# A nanobody against an Acidiplasma dehydrogenase

The target is a dehydrogenase from Acidiplasma, possibly a single domain of it. The site lies mainly on its C-terminal helices and the tail that follows.

Target sequence: MDEKTRKSETALYINELLQMNQNEIEKIMRDMIIEMRKATDENYVNFCITVFKVISEMDGDKIRDYLNLRVKANMDLPEMIRDRDLKMMEKALAAAPDDVIQKISKYMPNF

Starting nanobody: EVQLLESGGGEVQPGGSLRLSCAASGFTFSSYRMHWYRQAPGKQREWVSTILASGFPVYASSVKGRFTISRDNAKNTLYLQMSSLRAEDTAVYYCAKLKDDGGDGEDDYYWGQGTLVTVKP

Computed backbone of the complex, before any changes:
């Protein structure tokens, strides 16, 4: 699956996700993070970069809402899963294009 | 009242080093990500680096490997260590904090007054 197709599918996933109520969004995010424990670090980081690219094209309010829910979903997970997820998100942020890093880091939650 | 005060700018030769500081007050510094921006003459302000509240740093590709952002939460101070300076690094450097209700615009940041860095040709 090429990058264009992966980005398009990720955009569809995120758009559908944001139509749900916040409790449903958090549960789906937690389930996805748990599933990602099966992924290699490379694939995990690449998925996170793709998500950052997709959400960086949204309005700032939507970016902030997404990231708040994403961090909340992470914080509810067992320590080993949570800590790896945080590390993968940080690696992805550092590896993203400049404009994506700038936009995402503007709204990254404080915790 | 949020206040940001940059210092440490000056003139340097190509390949030289400078350390910029930003004294912060009026908010819980340790709880917030902080940013460095710069503005060269006749150009728009550009993002340089961000440090998350956790201390995790990110950099624009143009400065990665040459600049190091850091923070001292005990002193409420943000730093930018610049090395291997080039003519294109000449700019006024600003530290910035996003307003709590801020959006995507420049009006959504608190800015310092800036500190001038000049890299001689």
């Amino acid at each position: 699956m090429d990058e264009k197709t992966r980005k398009s599918e990720t955009a569809l996933y995120i758009n559908e996700l944001l139509q749900m109520n916040q409790n449903e969004i958090e549960k789906i995010m937690r389930d996805m993070i748990i599933e990602m424990r099966k992924a290699t670090d490379e694939n995990y980081v690449n998925f996170c970069i793709t998500v950052f690219k997709v959400i960086s094209e949204m309005d700032g309010d939507k970016i902030r809402d997404y990231l708040n829910l994403r961090v909340k979903a992470n914080m509810d997970l067992p320590e080993m899963i949570r800590d790896r997820d945080l590390k993968m998100m940080e690696k992805a942020l550092a590896a993203a294009p400049d404009d994506v890093i700038q936009k995402i880091s503007k709204y990254m939650p404080n915790f | 009242e949020v206040q940001l005060l940059e210092s440490g700018g000056g003139e340097v030769q190509p390949g030289g080093s400078l350390r910029l500081s930003c004294a912060a007050s009026g908010f819980t510094f340790s709880s917030y990500r902080m940013h460095w921006y710069r503005q060269a003459p006749g150009k728009q302000r550009e993002w340089v680096s961000t440090i998350l509240a956790s201390g995790f740093p990110v950099y624009a590709s143009s400065v990665k490997g040459r600049f190091t952002i850091s923070r001292d939460n005990a002193k409420n101070t943000l730093y930018l260590q610049m090395s291997s300076l080039r003519a294109e690094d000449t700019a006024v450097y600003y530290c910035a904090k996003l307003k709590d209700d801020g959006g995507d615009g420049e009006d959504d940041y608190y800015w310092g007054q800036g500190t001038l860095v000049t890299v001689k040709p």

All structures and binding effects here are computed predictions rather than bench measurements. Numbering is sequential along each chain and follows no antibody scheme.

Initially, the binder's CDR2 lies against target E90, L93, A94, I101 and M108, while CDR1 and CDR3 gather around target K106 and Y107. The framework meets target D98, I101 and Q102.

## CDR3 and the helix-facing side of CDR2

As a variant of the starting design, D100E with Y109M is predicted to be a stronger binder. In CDR3, position 100 has no steady target contact as either acid, and the flexible M109 packs against target K106 as the tyrosine did. These contacts neither explain the gain nor single out one mutation. Both are carried forward.

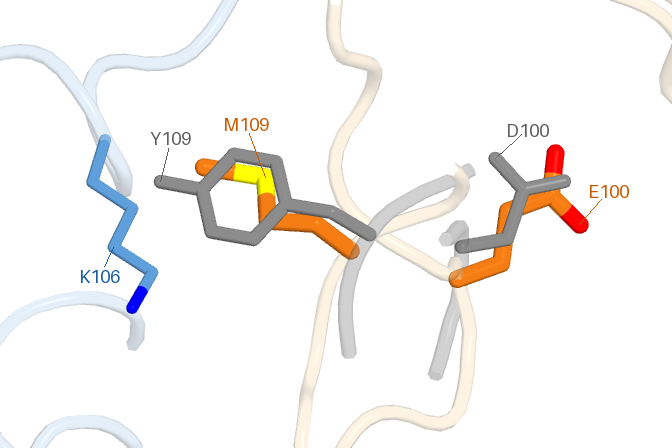
Binder Y109M and D100E with target K106, showing old side chains in gray, new ones in orange and the target in blue. Throughout, dashed lines are the polar contacts of just the one model drawn; the discussion ignores those that don't recur across predictions.

Grafting V58L onto the best design so far loosens its predicted grip. In CDR2, V58 rests on the hydrophobic patch of target L93, A94 and I101. Leucine loses target A94, as does binder F56, and binder G102 loses its backbone hydrogen bond to target R64. The longer side chain may shift how the binder sits, and valine stays.

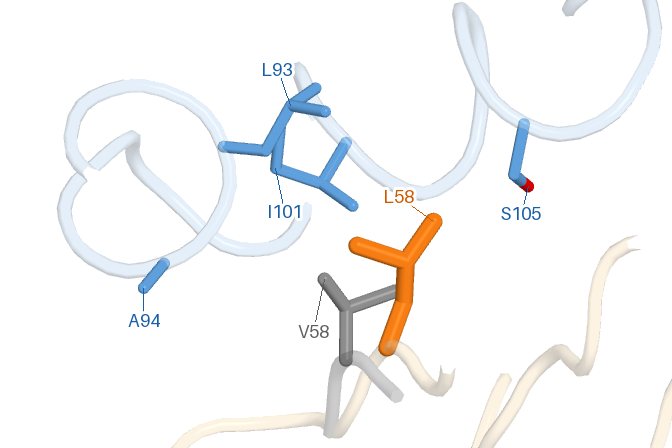
Binder V58L with target L93, A94, I101 and S105.

Y32R with D108E is expected to make a looser binder than the best design so far. In CDR1, Y32 only grazes target N110, and arginine finds no lasting partner. In CDR3, D108 forms a salt bridge with target K106 and a hydrogen bond to target Y107, which glutamate loses despite its identical charge. Side-chain length may matter, though the mutations are not tested apart. Neither is kept.

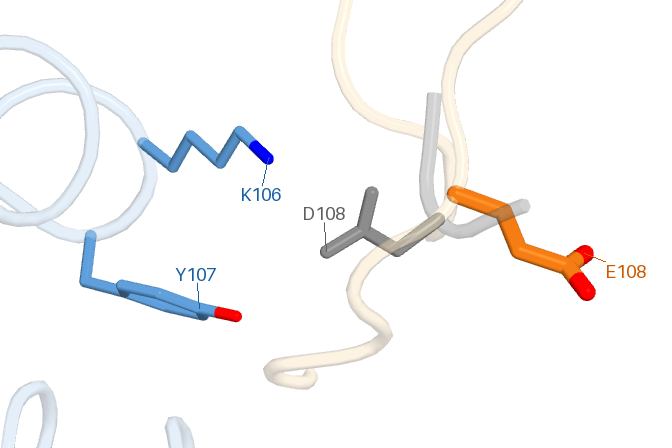
Binder D108E with target K106 and Y107.

The F56G variant, built from the best design so far, is predicted to be far weaker. The CDR2 phenyl ring lies against target E90 and A94, and with glycine the binder cannot be placed reliably. Lost packing and a floppier loop are plausible causes, and F56 stays.

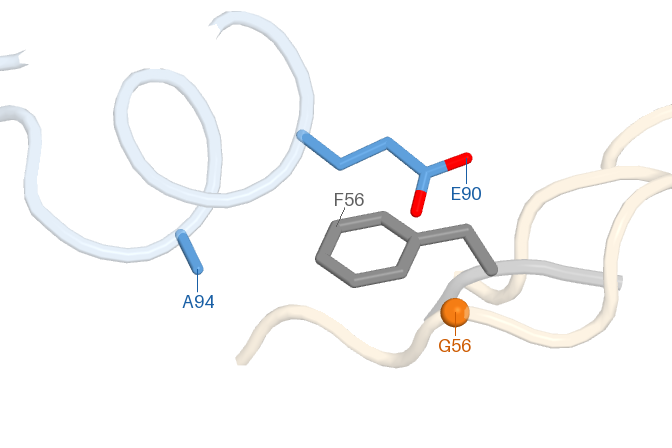
Binder F56G with target E90 and A94.

## Around the target's last helix and tail

Following L98Y, the target is expected to be bound worse than by the best design so far. Tyrosine keeps this CDR3 position's packing against target K106 and Y107 and adds a hydrogen bond to target R64. However, binder L52 loses target M108, and binder M109 loses target K106. The ring's bulk seems to cost more than its hydrogen bond returns, and leucine stays.

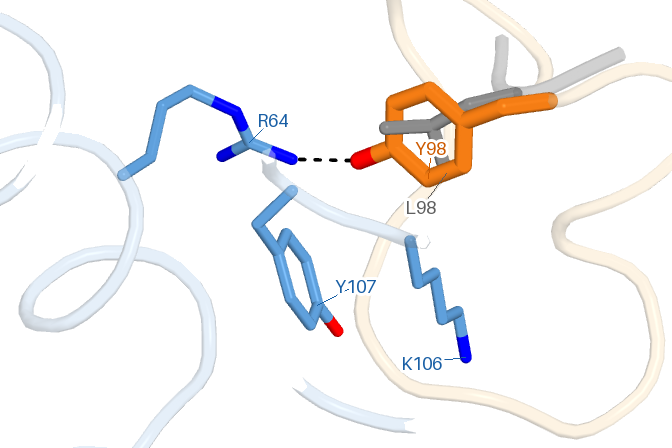
Binder L98Y with target R64, K106 and Y107.

Per the model, R33F probably lowers affinity relative to the best design so far. In CDR1, R33 hydrogen-bonds to the backbone of target S105, K106 and M108. Phenylalanine packs against target S105 and M108 but cannot donate such bonds, and binder T50, L52 and G102 also lose contacts. A bulky ring may unsettle its neighbours here, and the mutation is dropped.

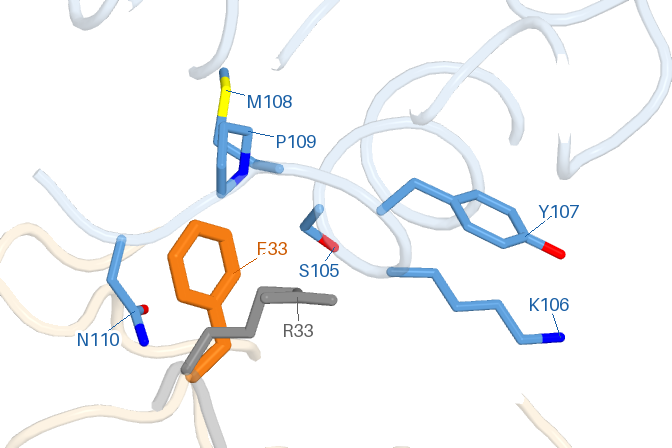
Binder R33F with target S105 through N110.

As a variant of the best design so far, A53H is predicted to bind about equally well. The CDR2 alanine hardly reaches target N110, whereas histidine packs against it and hydrogen-bonds to the backbone of target F111. Binder Y37 also gains a hydrogen bond to target Q102. The contacts do not explain the lack of benefit, and histidine is not kept.

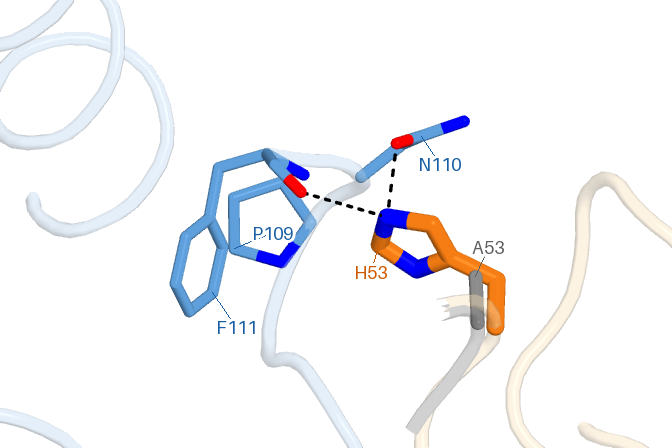
Binder A53H with target P109, N110 and F111.

## The hydrophobic patch and the charged contacts

Adding V58L and D108G to the best design so far weakens its modelled hold. Binder positions 56 and 58 again lose target A94, and glycine removes the aspartate's bonds to target K106 and Y107. A new salt bridge from binder D104 to target K103 apparently fails to compensate. V58L is unfavorable alone, so the share of D108G is unclear. Both are dropped.

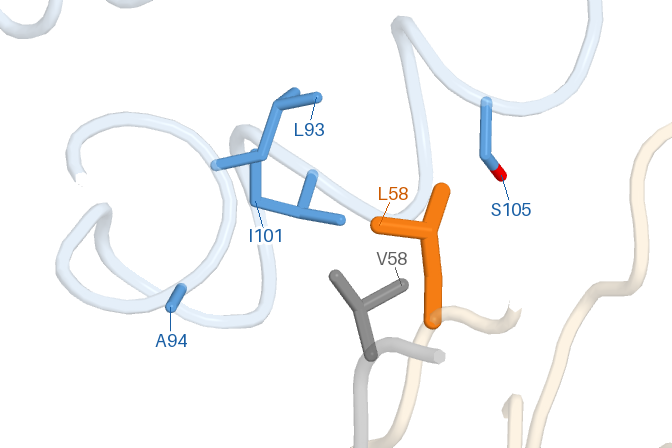
Binder V58L with target L93, A94, I101 and S105.

D104I with D108S is predicted to give a far looser binder than the best design so far. In CDR3, D104 sits near the like charges of target D59 and D61, so isoleucine could ease repulsion, while serine gives up the salt bridge to target K106. No dependable binding arrangement emerges to separate these effects, and the pair is discarded.

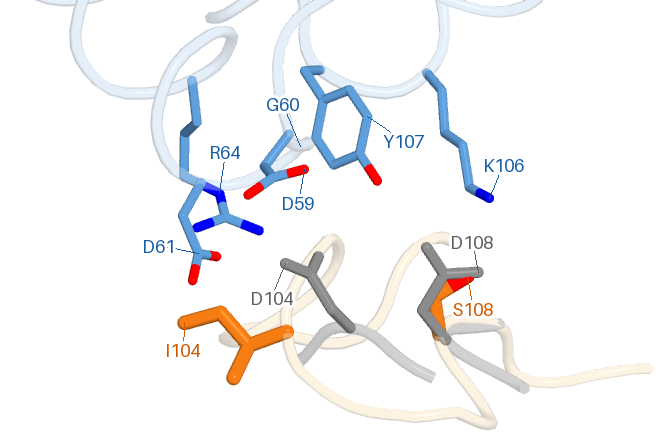
Binder D104I and D108S, laid onto the earlier design's pose, with target D59, D61, R64, K106 and Y107.

Built from the best design so far, the variant with F56P and D108S is computed to be much the weaker binder. It removes both the ring that covers target E90 and A94 and the charge that pairs with target K106. Proline may also distort CDR2, but the binder's placement is too uncertain to tell. Neither mutation is retained.

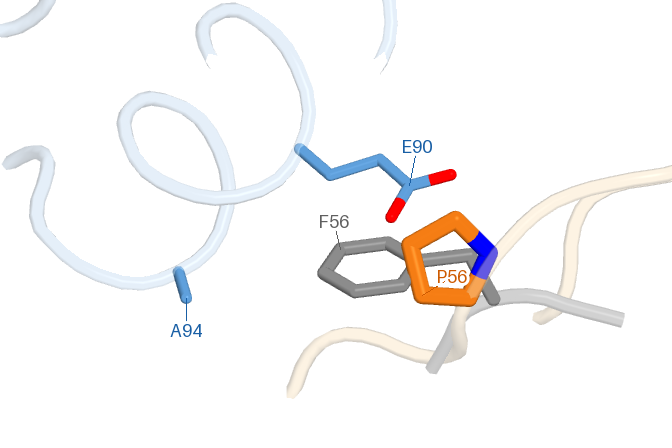
Binder F56P with target E90 and A94.

After F56L and V58L together, predicted binding is far worse than for the best design so far. The original residues span target E90, L93, A94 and I101, while the leucine pair yields no trustworthy complex. V58L alone costs less, suggesting that leucine is a poor substitute for the flat ring at binder position 56. Both are rejected.

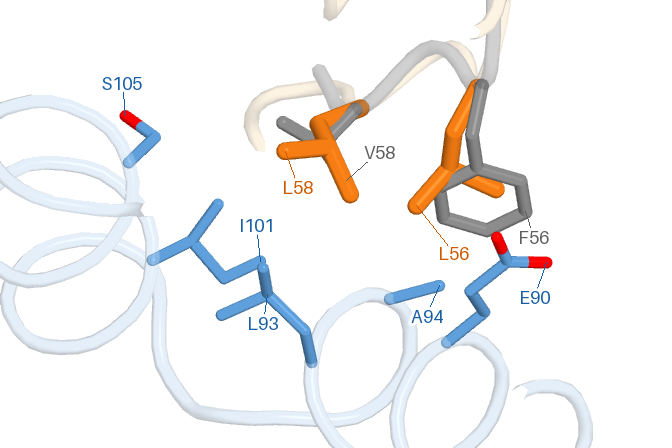
Binder F56L and V58L with target E90, L93, A94, I101 and S105.

In the model, R33E with V58I lowers affinity compared with the best design so far. Glutamate only brushes target S105 through M108 and cannot donate arginine's hydrogen bonds to that backbone. Isoleucine, like leucine, loses target A94, and so does binder F56. Either mutation could be responsible, and neither is kept.

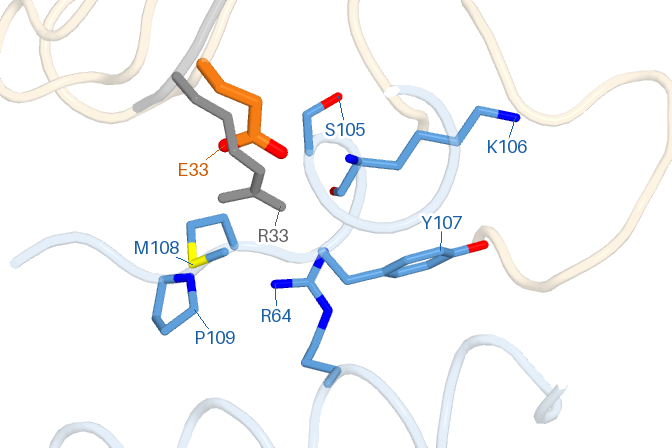
Binder R33E with target R64 and S105 through P109.

## CDR1 and CDR2 against the target's tail

As a variant of the best design so far, L52F is a stronger binder by prediction. The CDR2 leucine packs only against target M108, while phenylalanine also reaches target L93, S105 and F111. Binder R33 loses its hydrogen bond to target K106 and its packing against target Y107, and binder T50 loses its hydrogen bond to target S105. Filling the space between helices and tail seems to outweigh these losses. F52 is carried forward.

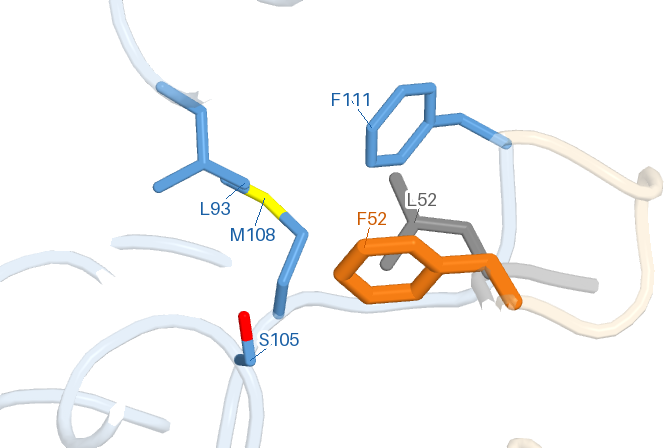
Binder L52F with target L93, S105, M108 and F111.

Grafting R33P onto this new best design improves its predicted grip. Arginine's remaining hydrogen bonds to the backbone of target S105 and M108 give way to glancing contact, and binder V58 loses target A94. In CDR3, however, G103 and D104 gain backbone hydrogen bonds to target K106 and Y107, respectively, and D104 forms a salt bridge with target K103. Compact, rigid proline may let CDR3 settle, at least with F52 present. P33 is kept.

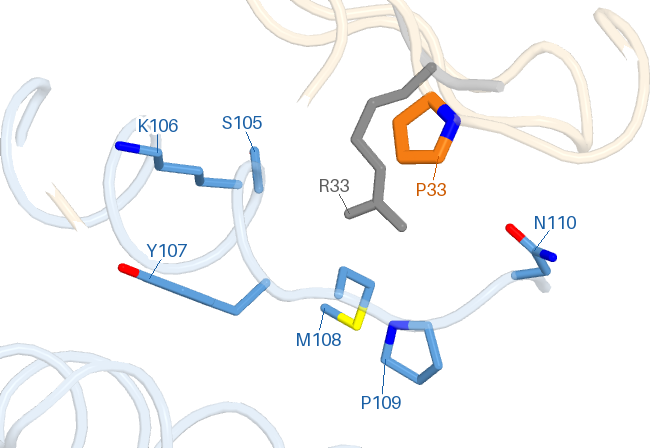
Binder R33P with target S105 through N110.

F52Y is expected to make the binder looser than the best design so far. Tyrosine retains target L93, M108 and F111 and swaps packing against target S105 for a hydrogen bond. Binder S30, P33 and A53 gain contacts with target N110, but CDR3 loses the backbone bonds it has just gained. The hydroxyl may tilt the binder toward the tail, and phenylalanine stays.

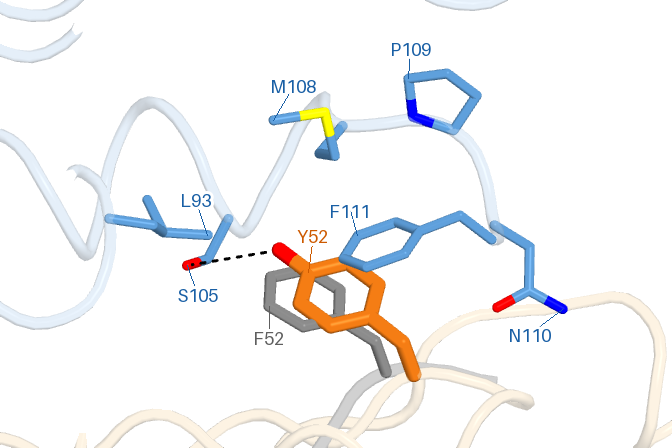
Binder F52Y with target L93, S105 and M108 through F111.

The variant with A53S and S54N, built from the best design so far, is predicted to be the stronger binder. In CDR2, A53 merely skims target F111, whereas serine hydrogen-bonds to that residue's backbone and both packs against and hydrogen-bonds to target N110. Binder position 54 trades hydrogen bonds with the backbone of target F111 for packing against it and a hydrogen bond to target E90. The pair appears to link tail and helix, and both mutations are carried forward.

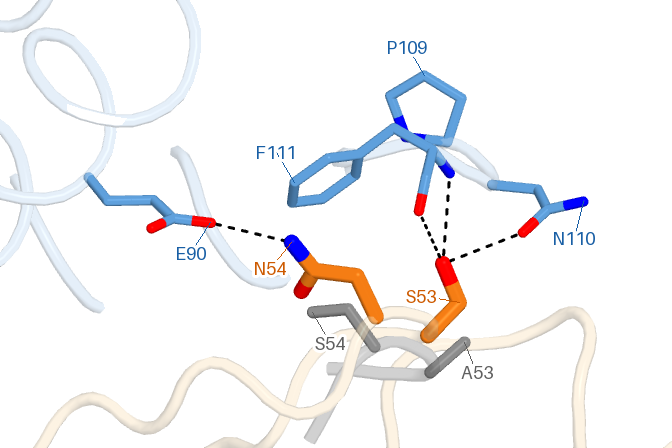
Binder A53S and S54N with target E90, P109, N110 and F111.

Following S31I and N54G, the target is predicted to be bound worse than by the best design so far. CDR1 position 31 scarcely meets target N110 either way. Glycine makes a backbone hydrogen bond with target F111 but gives up asparagine's packing there and its bond to target E90. That loss is the likelier cause, though it is not isolated. Neither mutation is kept.

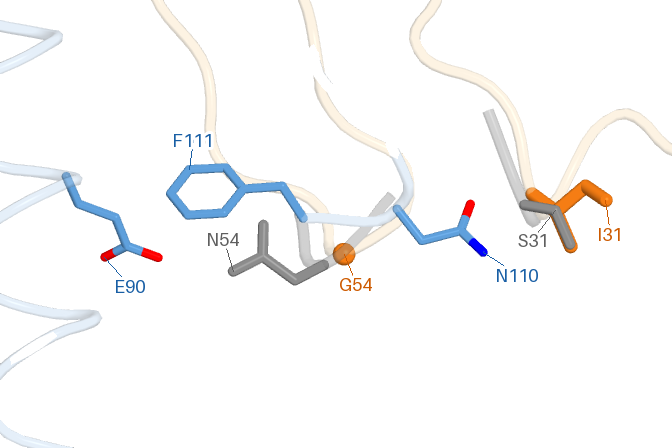
Binder S31I and N54G with target E90, N110 and F111.

## The whole interface

The best design overall carries R33P, L52F, A53S, S54N, D100E and Y109M. It is predicted to bind far better than the start, with a confidently modelled interface.

Final nanobody: EVQLLESGGGEVQPGGSLRLSCAASGFTFSSYPMHWYRQAPGKQREWVSTIFSNGFPVYASSVKGRFTISRDNAKNTLYLQMSSLRAEDTAVYYCAKLKEDGGDGEDDMYWGQGTLVTVKP

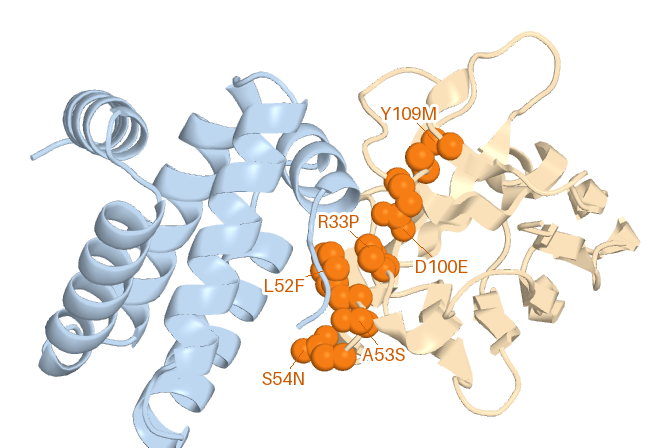
The final complex, with the target pale blue, the binder pale orange and side chains that differ from the start as orange spheres.

The predictions favor a closely fitted hydrophobic CDR2, with F52 among target L93, M108 and F111, F56 over target E90 and A94, and a small valine at 58 against target L93 and I101. At its edge they favor polar S53 and N54 as a pair, bonding to the target's tail and E90. Framework W47, T50 and S61 support the interface but are untested.

Around target K103, K106 and Y107, the predictions favor CDR3 backbone hydrogen bonds, leucine at binder position 98 and, alongside F52, proline at 33. Binder D104 and D108 look worth keeping, though that evidence comes only from paired mutations. The predictions disfavor removing the binder's ring at 56, enlarging 58, placing phenylalanine at 33, or using tyrosine at 52 or 98, where a new hydrogen bond comes with contacts lost elsewhere.